The target is a plasmid stabilization protein from Flavobacteriales, possibly a single domain of it. The binder is a nanobody, and its site spans the faces of two helices and a neighboring strand, with hydrophobic side chains bordered by polar and charged ones. All structures and binding effects here come from computation rather than measurement.

Target sequence: MKVIYSKNALITLHEIIEFLEYRWTEKEIQNLNNDLEKLIESLRDKIISYPKIDSKANLRFAFIGKKQIKVFFETHNDSVEILLFWANKKDPKHLKFLLNLK

Starting nanobody, which is the first working design: QVQLVESGGGLVQPGGSLRLSCAASGSLSGLLSIGWYRQAPGEQRESVASMIVDMTLDYADSVKGRFTISRDNAKNTVALQMNSLKPEDTAVYYCHAVIRRGYGAVDYWGQGTQVTVSS

A model of the two together, with the target as the first chain:
């Protein structure tokens, strides 16, 4: 199973890490990194199913960072694409735009 | 503009080691991801090892425990230490970076360096 990061995923992760460097301890950031590593490993192995968001068959999400960050991803036959990272306090209308939801 | 130049490829016997280096010229300001891909003849290019937002390391399953990616900020280089090499590691290895530009991001690729693992 191939795991792919979209450019939006890289940008949004970078923004979250910049925000967290001034607010979270080093241990909390390391725990976030561990959460992400576990998520990626489970996606490569297809061991764990994740909730679908709606009637879109391939769009799913997971939580990392003590449920403060959603990771949105899309499943395909041979790959999983990480679409974006989202802090729960951000604007829901902007989230729908980034996910291309109407 | 960023240019990526790979070095360190070559011919090595099974079980041997090689160290690839990727030198970046130009500014890596806004770097989102940097790492290595490889492509064997008749195969699709695949990710081997990446540093993602300087926080997370991602390795292909086939290379875990044998390959290590590292970055030397003083020399503006990214290295791939390849140990316990196998014939199936034979490929052209490419350095790849994703850098934020404005609202989006741009991919940069090196020219590639050949790694051949053969008796």
């Amino acid at each position: 199973m191939k795991v792919i990061y979209s450019k939006n995923a890289l940008i949004t992760l970078h923004e979250i890490i910049e925000f967290l460097e001034y607010r979270w301890t080093e241990k909390e950031i390391q725990n976030l990194n561990n959460d992400l590593e576990k998520l990626i490993e489970s996606l490569r192995d297809k061991i764990i199913s994740y909730p679908k968001i709606d009637s879109k068959a391939n769009l799913r999400f997971a939580f990392i960072g003590k449920k403060q960050i959603k990771v949105f991803f899309e499943t395909h036959n041979d790959s999983v694409e990480i679409l974006l990272f989202w802090a729960n306090k951000k604007d829901p209308k902007h989230l729908k735009f980034l996910l291309n939801l109407k | 503009q960023v240019q990526l130049v790979e070095s360190g490829g070559g011919l090595v016997q099974p079980g041997g080691s090689l160290r690839l280096s990727c030198a970046a010229s130009g500014s890596l300001s806004g770097l989102l991801s940097i790492g290595w891909y490889r492509q064997a003849p008749g195969e699709q290019r695949e990710s081997v090892a990446s540093m993602i937002v300087d926080m997370t390391l991602d390795y292909a399953d086939s290379v875990k425990g044998r390959f290590t990616i590292s970055r030397d900020n003083a020399k503006n280089t990214v290295a791939l230490q390849m140990n316990s090499l196998k014939p199936e590691d034979t490929a052209v290895y490419y350095c790849h970076a994703v850098i934020r530009r404005g609202y989006g991001a741009v991919d940069y690729w090196g020219q590639g360096t050949q790694v051949t693992v053969s008796s």

Residues are numbered sequentially along each chain, not by an antibody scheme. Every change is in the binder.

Which direction does predicted binding move with p.Arg100Trp + p.Gly104Tyr? Sharply downward. In the binder's CDR3, Arg100 lies against target Ile11 and forms a salt bridge with target Glu15, while Gly104 only grazes Ile11. The new design has no reliable placement on the target. Losing the charge pair could be responsible, as could the bulk of two aromatic rings, and the starting sequence remains the working design.

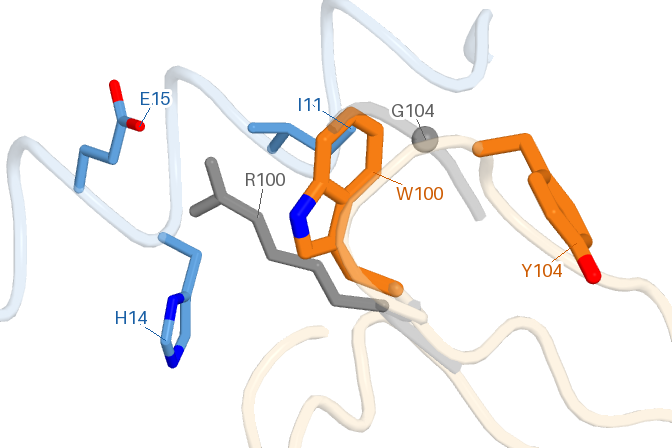
p.Arg100Trp + p.Gly104Tyr overlaid on the earlier pose near target Ile11, His14 and Glu15, with old side chains gray, new ones orange and target residues blue. Only one of the repeated predictions is pictured each time, with dashes for its possible hydrogen bonds; some don't hold up in repeat predictions, and the text doesn't count them.

Is the target predicted to be bound less tightly after p.Arg100Tyr + p.Val106Trp? Yes, much less tightly, so both are dropped. Tyrosine cannot supply the positive charge that binder Arg100 offers target Glu15, and tryptophan adds a large ring where CDR3's Val106 just brushes target Lys7. The model finds no convincing binding arrangement, and either change could be the cause.

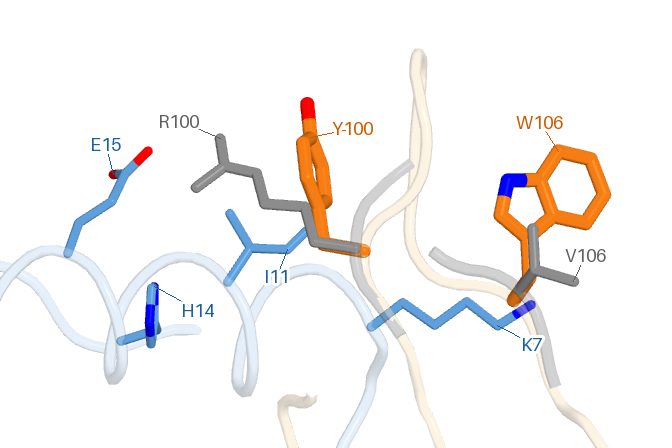
p.Arg100Tyr + p.Val106Trp overlaid on the earlier pose beside target Lys7, Ile11, His14 and Glu15.

How would p.Tyr59Gly + p.Gly104Leu change the modelled interaction? They would weaken it greatly, and neither is kept. Binder Tyr59 in CDR2 hardly reaches target Arg44, and binder Gly104 hardly reaches target Ile11. Such faint contacts do not explain why the complex becomes uncertain. Adding or removing a glycine alters backbone freedom, so the effect may lie in the nanobody's own shape.

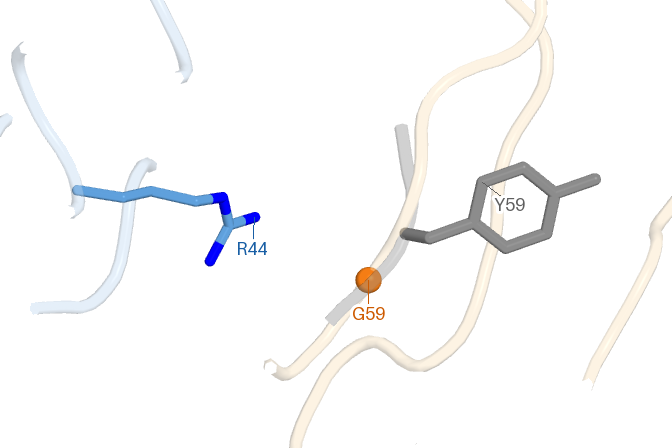
p.Tyr59Gly overlaid on the earlier pose near target Arg44.

In your opinion, do p.Met55Asn + p.Thr56Gln + p.Arg100Tyr push predicted affinity up or down? Far down. In CDR2, Met55 rests on target Ile17, Ile29 and Asn33, with a backbone hydrogen bond to Asn33. Binder Thr56 also hydrogen-bonds to that asparagine and touches target Leu36. The changes put a polar amide against a hydrophobic patch, lengthen its neighbor and remove the partner of target Glu15. No dependable complex emerges, the causes cannot be separated, and all three are discarded.

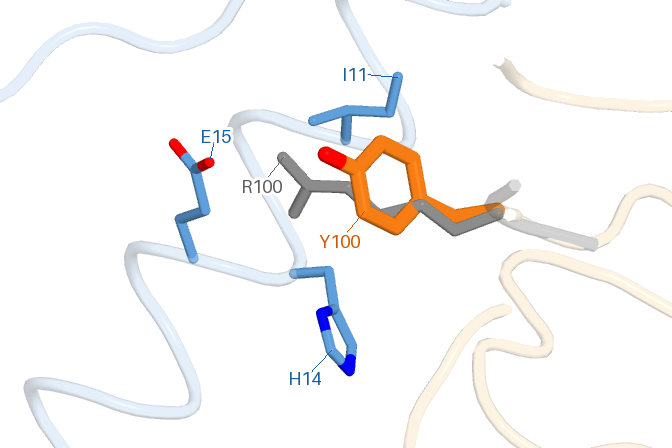
p.Arg100Tyr overlaid on the earlier pose beside target Ile11, His14 and Glu15.

Which way does computed binding go with p.Tyr103Pro + p.Ala105Tyr? Downward, plainly though less steeply than before. Binder Tyr103 only skims target Ile11, but binder Ala105 sits against target Lys7 and hydrogen-bonds to it through the backbone. A bulky ring there may prevent that close approach, or proline may bend CDR3 unfavorably. The new placement is too uncertain to tell, and the working design stands.

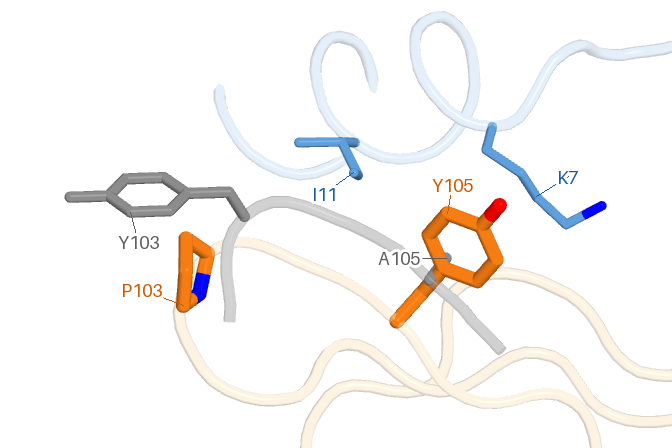
p.Ala105Tyr + p.Tyr103Pro near target Lys7 and Ile11.

Is the target expected to be bound less tightly after p.Asp58Glu + p.Tyr103Ser? No, more tightly, and this becomes the working design. CDR2's Asp58 forms a salt bridge with target Arg44. Glutamate, one carbon longer, keeps that bridge and also reaches target Tyr5 on the strand, lying against it and making a hydrogen bond. Binder Ser103 remains as peripheral as the tyrosine it replaces. Elsewhere, binder Ile52 gains contact with target Leu10, while binder Thr56 loses target Leu36. The longer acid is the likelier source of the gain, though it is not tested alone.

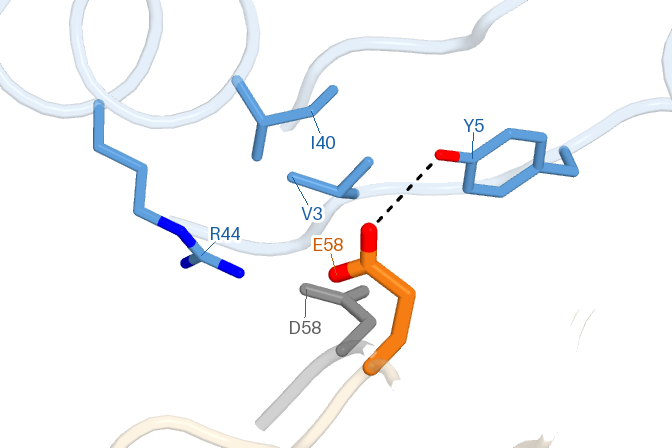
p.Asp58Glu with target Val3, Tyr5, Ile40 and Arg44.

What would p.Met55Phe + p.Gly104Pro do to the predicted interaction? They would strengthen it, and both are carried forward. In the working design, binder Met55 touches target Leu13, Ile17 and Asn33. Phenylalanine keeps these, adds target Leu32 and Leu36, and makes a backbone hydrogen bond to Asn33. Its broad nonpolar ring appears to suit the hydrophobic surface between the helices. Binder Pro104 makes no lasting contact, so any contribution from it is probably indirect. Binder Val53, Thr56 and Val98 also pick up target Leu10, Leu36 and Lys7, respectively.

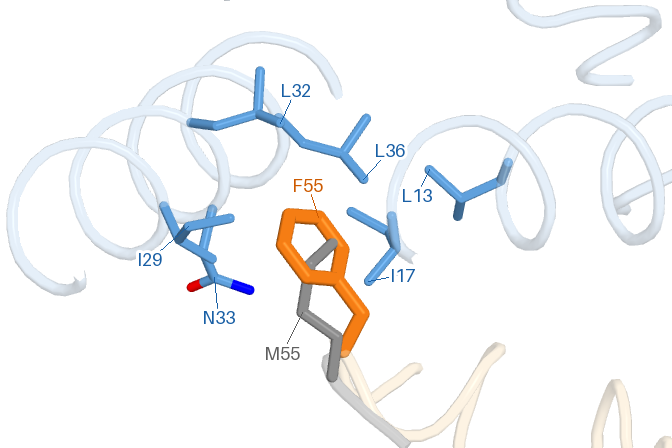
p.Met55Phe among target Leu13, Ile17, Ile29, Leu32, Asn33 and Leu36.

Would you say p.Ser33Ile + p.Ile52Phe + p.Val98Tyr raise or lower predicted affinity? They lower it severely and are set aside. The binder's Ser33 in CDR1, Ile52 in CDR2 and Val98 in CDR3 all converge on target Leu10. Ile52 also meets target Tyr5, and Val98 meets target Lys7. Enlarging all three may overfill a snug junction, although the model gives no trustworthy complex in which to check.

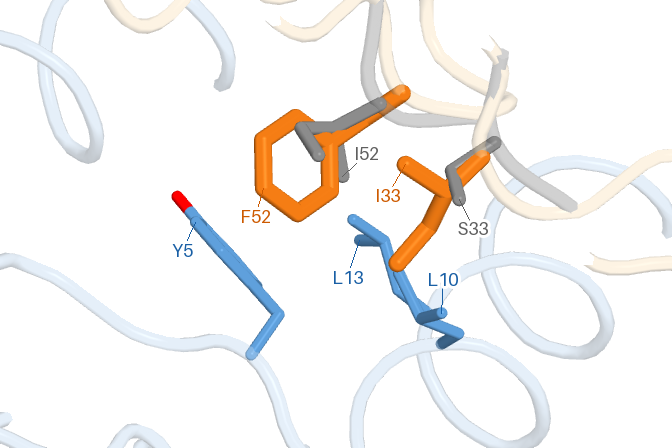
p.Ile52Phe + p.Ser33Ile overlaid on the earlier pose near target Tyr5, Leu10 and Leu13.

Which direction does modelled binding take with p.Ile52Leu + p.Val98Ser? Steeply downward, with no well-defined docking and no change to the working design. Leucine matches binder Ile52 in size but branches at a different carbon, which could spoil the fit against target Tyr5 and Leu10. Serine removes the nonpolar surface that binder Val98 presents to Leu10 and target Lys7. Taken with the previous design, this suggests that exact shape matters here.

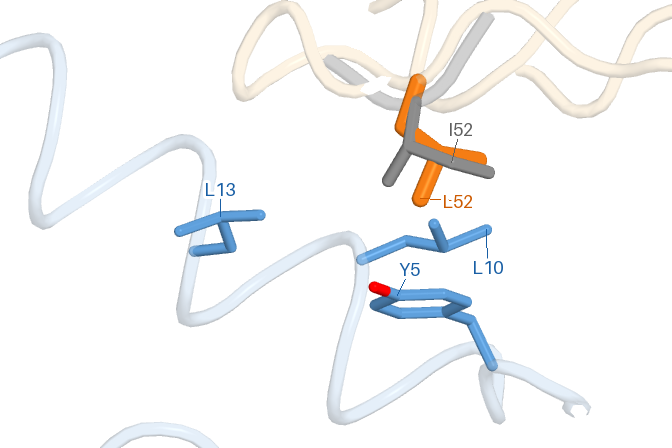
p.Ile52Leu overlaid on the earlier pose near target Tyr5, Leu10 and Leu13.

Will the predicted hold on the target be looser after p.Phe55Ser + p.Arg100Met? Yes, far looser, and the pair is dropped. Serine is too small and polar to cover target Leu13, Ile17, Leu32 and Leu36 as binder Phe55 does. Methionine at binder position 100 could still lie along target Ile11, but cannot form a salt bridge with target Glu15. Either loss might explain why the nanobody finds no clear seat.

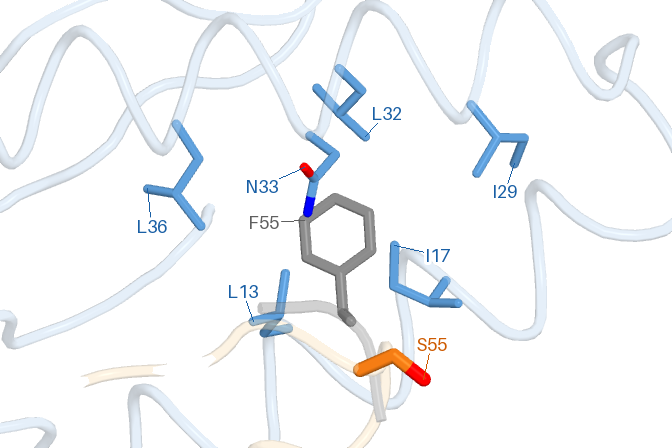
p.Phe55Ser overlaid on the earlier pose among target Leu13, Ile17, Ile29, Leu32, Asn33 and Leu36.

How would p.Ile52Tyr + p.Glu58Gln alter the computed interaction? They would weaken it drastically, so neither stays. In the working design, binder Glu58 touches target Val3 and pairs with target Arg44. Glutamine keeps the length but gives up the charge. Tyrosine, meanwhile, brings a ring to where binder Ile52 fits against target Tyr5 and Leu10. The resulting complex is too doubtful to show which matters more.

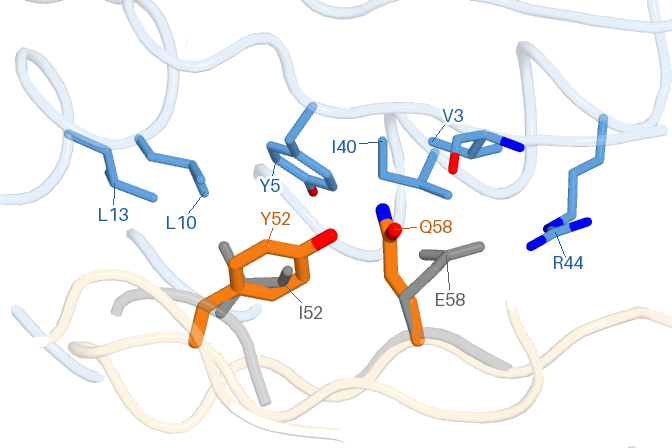
p.Ile52Tyr + p.Glu58Gln overlaid on the earlier pose with target Val3, Tyr5, Leu10, Leu13, Ile40 and Arg44.

What is your view: do p.Ile52Tyr + p.Val53Lys send predicted affinity up or down? Down, by a wide margin, and they are discarded. Binder Val53 in CDR2 lies on target Leu10, Leu13 and His14, a largely nonpolar spot for a long, charged lysine. Yet tyrosine at binder position 52 also appears in the previous design, so lysine need not be the cause. Again the binding arrangement is unresolved.

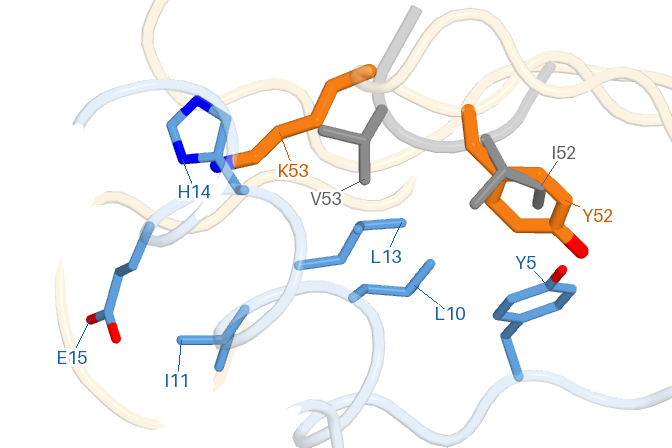
p.Val53Lys + p.Ile52Tyr overlaid on the earlier pose with target Tyr5, Leu10, Ile11, Leu13, His14 and Glu15.

Where does predicted binding head with p.Val53Leu + p.Ala105Asp? A long way downward, leaving the working design in place. Binder Leu53 keeps valine's contacts with target Leu13 and His14 but loses Leu10. Binder Asp105 still touches target Lys7, yet lacks alanine's backbone hydrogen bond and forms no salt bridge despite the opposite charges. CDR1's Leu32 also loses target Ile11. The larger side chains may be nudging the binder off this helix.

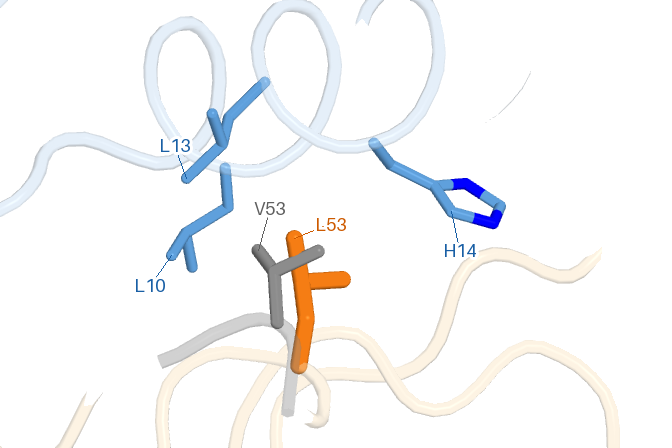
p.Val53Leu against target Leu10, Leu13 and His14.

Is the target bound less tightly in the model after p.Ser33Asp + p.Thr56Ile? Yes, much less tightly, and neither is retained. Binder Asp33 still meets target Leu10, but places a charge against a hydrophobic side chain, which is probably costly. Binder Ile56 touches target Leu36 just as threonine does. Binder Glu58 regains its contact and hydrogen bond with target Tyr5, but binder Val53 loses target Leu10, and binder Phe55 loses target Leu13 and Leu32. That thinner hydrophobic packing may contribute to the fall.

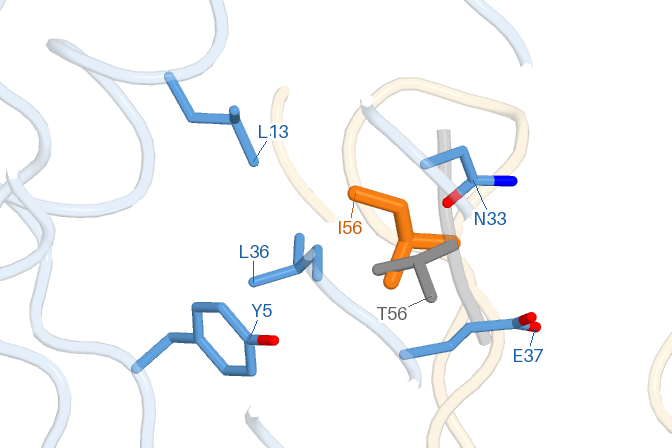
p.Thr56Ile with target Tyr5, Leu13, Asn33, Leu36 and Glu37.

How would p.Val53Gly + p.Thr56Arg + p.Pro104Gly affect the predicted interaction? They would strengthen it, giving a new working design. Where binder Thr56 touches only target Leu36, arginine lies along target Asn33, Leu36 and Glu37, hydrogen-bonds to target Tyr5 and Asn33, and forms a salt bridge with Glu37. Binder Gly53 gives up valine's contacts with target Leu10, Leu13 and His14, and the restored binder Gly104 grazes target Ile11.

The neighbors shift too. Binder Phe55 gains target Ile29 but loses Leu36 and its backbone hydrogen bond to Asn33. Binder Glu58 packs and hydrogen-bonds with target Tyr5 but loses its bridge to Arg44. Arginine's polar network is a plausible source of the gain, though glycine at 53 may also help CDR2 settle.

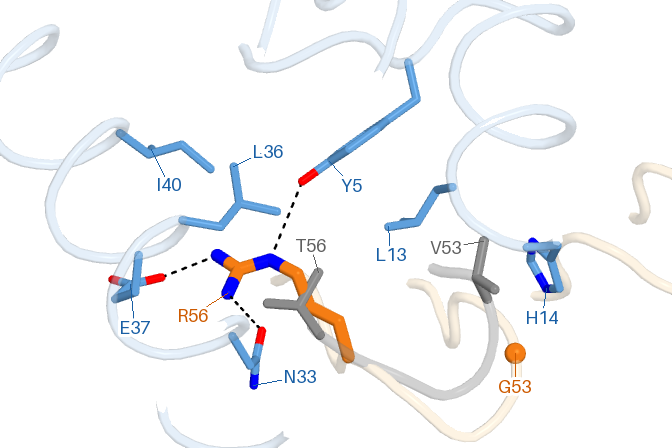
p.Thr56Arg + p.Val53Gly with target Tyr5, Leu13, His14, Asn33, Leu36, Glu37 and Ile40.

Do you expect p.Ile52Gln + p.Gly53Ser to push computed affinity up or down? Down, and heavily, so both are dropped. Glutamine puts a polar amide where binder Ile52 rests on target Tyr5 and Leu10. Binder Gly53 has no stable contact to lose, though serine could restrict its backbone. No credible complex results. Every design replacing Ile52 fares badly, which points toward that position, although it never changes alone.

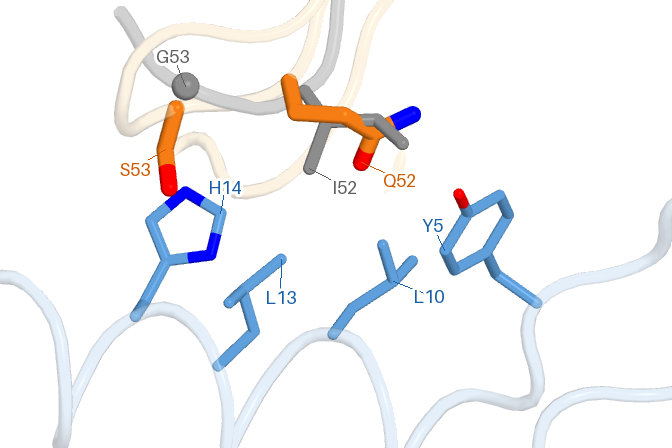
p.Ile52Gln + p.Gly53Ser overlaid on the earlier pose near target Tyr5, Leu10, Leu13 and His14.

The best design overall differs from the start by p.Val53Gly + p.Met55Phe + p.Thr56Arg + p.Asp58Glu + p.Tyr103Ser. It is predicted to bind far better, with moderate confidence in the modelled interface.

Final sequence: QVQLVESGGGLVQPGGSLRLSCAASGSLSGLLSIGWYRQAPGEQRESVASMIGDFRLEYADSVKGRFTISRDNAKNTVALQMNSLKPEDTAVYYCHAVIRRGSGAVDYWGQGTQVTVSS

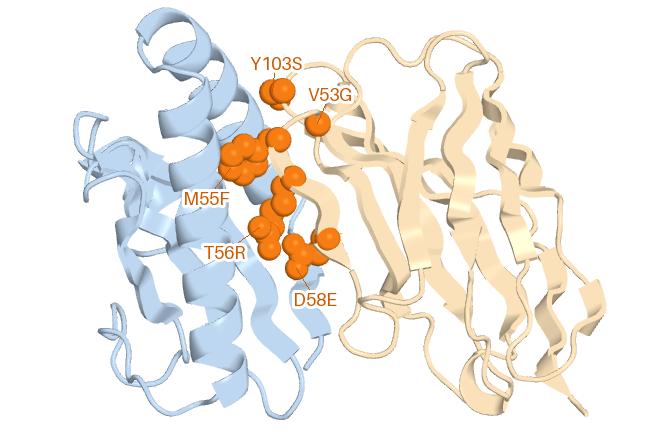
The whole final complex, with the target pale blue, the binder pale orange and side chains that differ from the start as orange spheres.

For this target, the predictions favor a closely fitted hydrophobic center. The binder's Leu32, Ser33, Ile52 and Val98 surround target Leu10, and a large nonpolar side chain at binder position 55, best seen with phenylalanine, covers target Leu13, Ile17, Ile29 and Leu32. Binder position 53 can be as small as glycine.

Around that center, they favor long polar side chains and complementary charges. Binder Arg56 reaches target Tyr5, Asn33 and Glu37, and binder Glu58 meets target Val3 and Tyr5. Binder Arg100 pairs with target Glu15, and binder Asp107 with target Lys7, beside a small Ala105. In the final model, the framework's Asp61 and Lys64 also pair with target Arg44 and Glu41, respectively, although Lys64 lies near the like charge of Arg44.

The predictions disfavor designs that replace binder Ile52 or Val98, remove the charge at 100, make 55 small and polar, put bulk or charge at 33 or 105, or put large side chains at 53 or 104. Because the changes come in groups, these are patterns across designs, and the share of any single position remains an inference.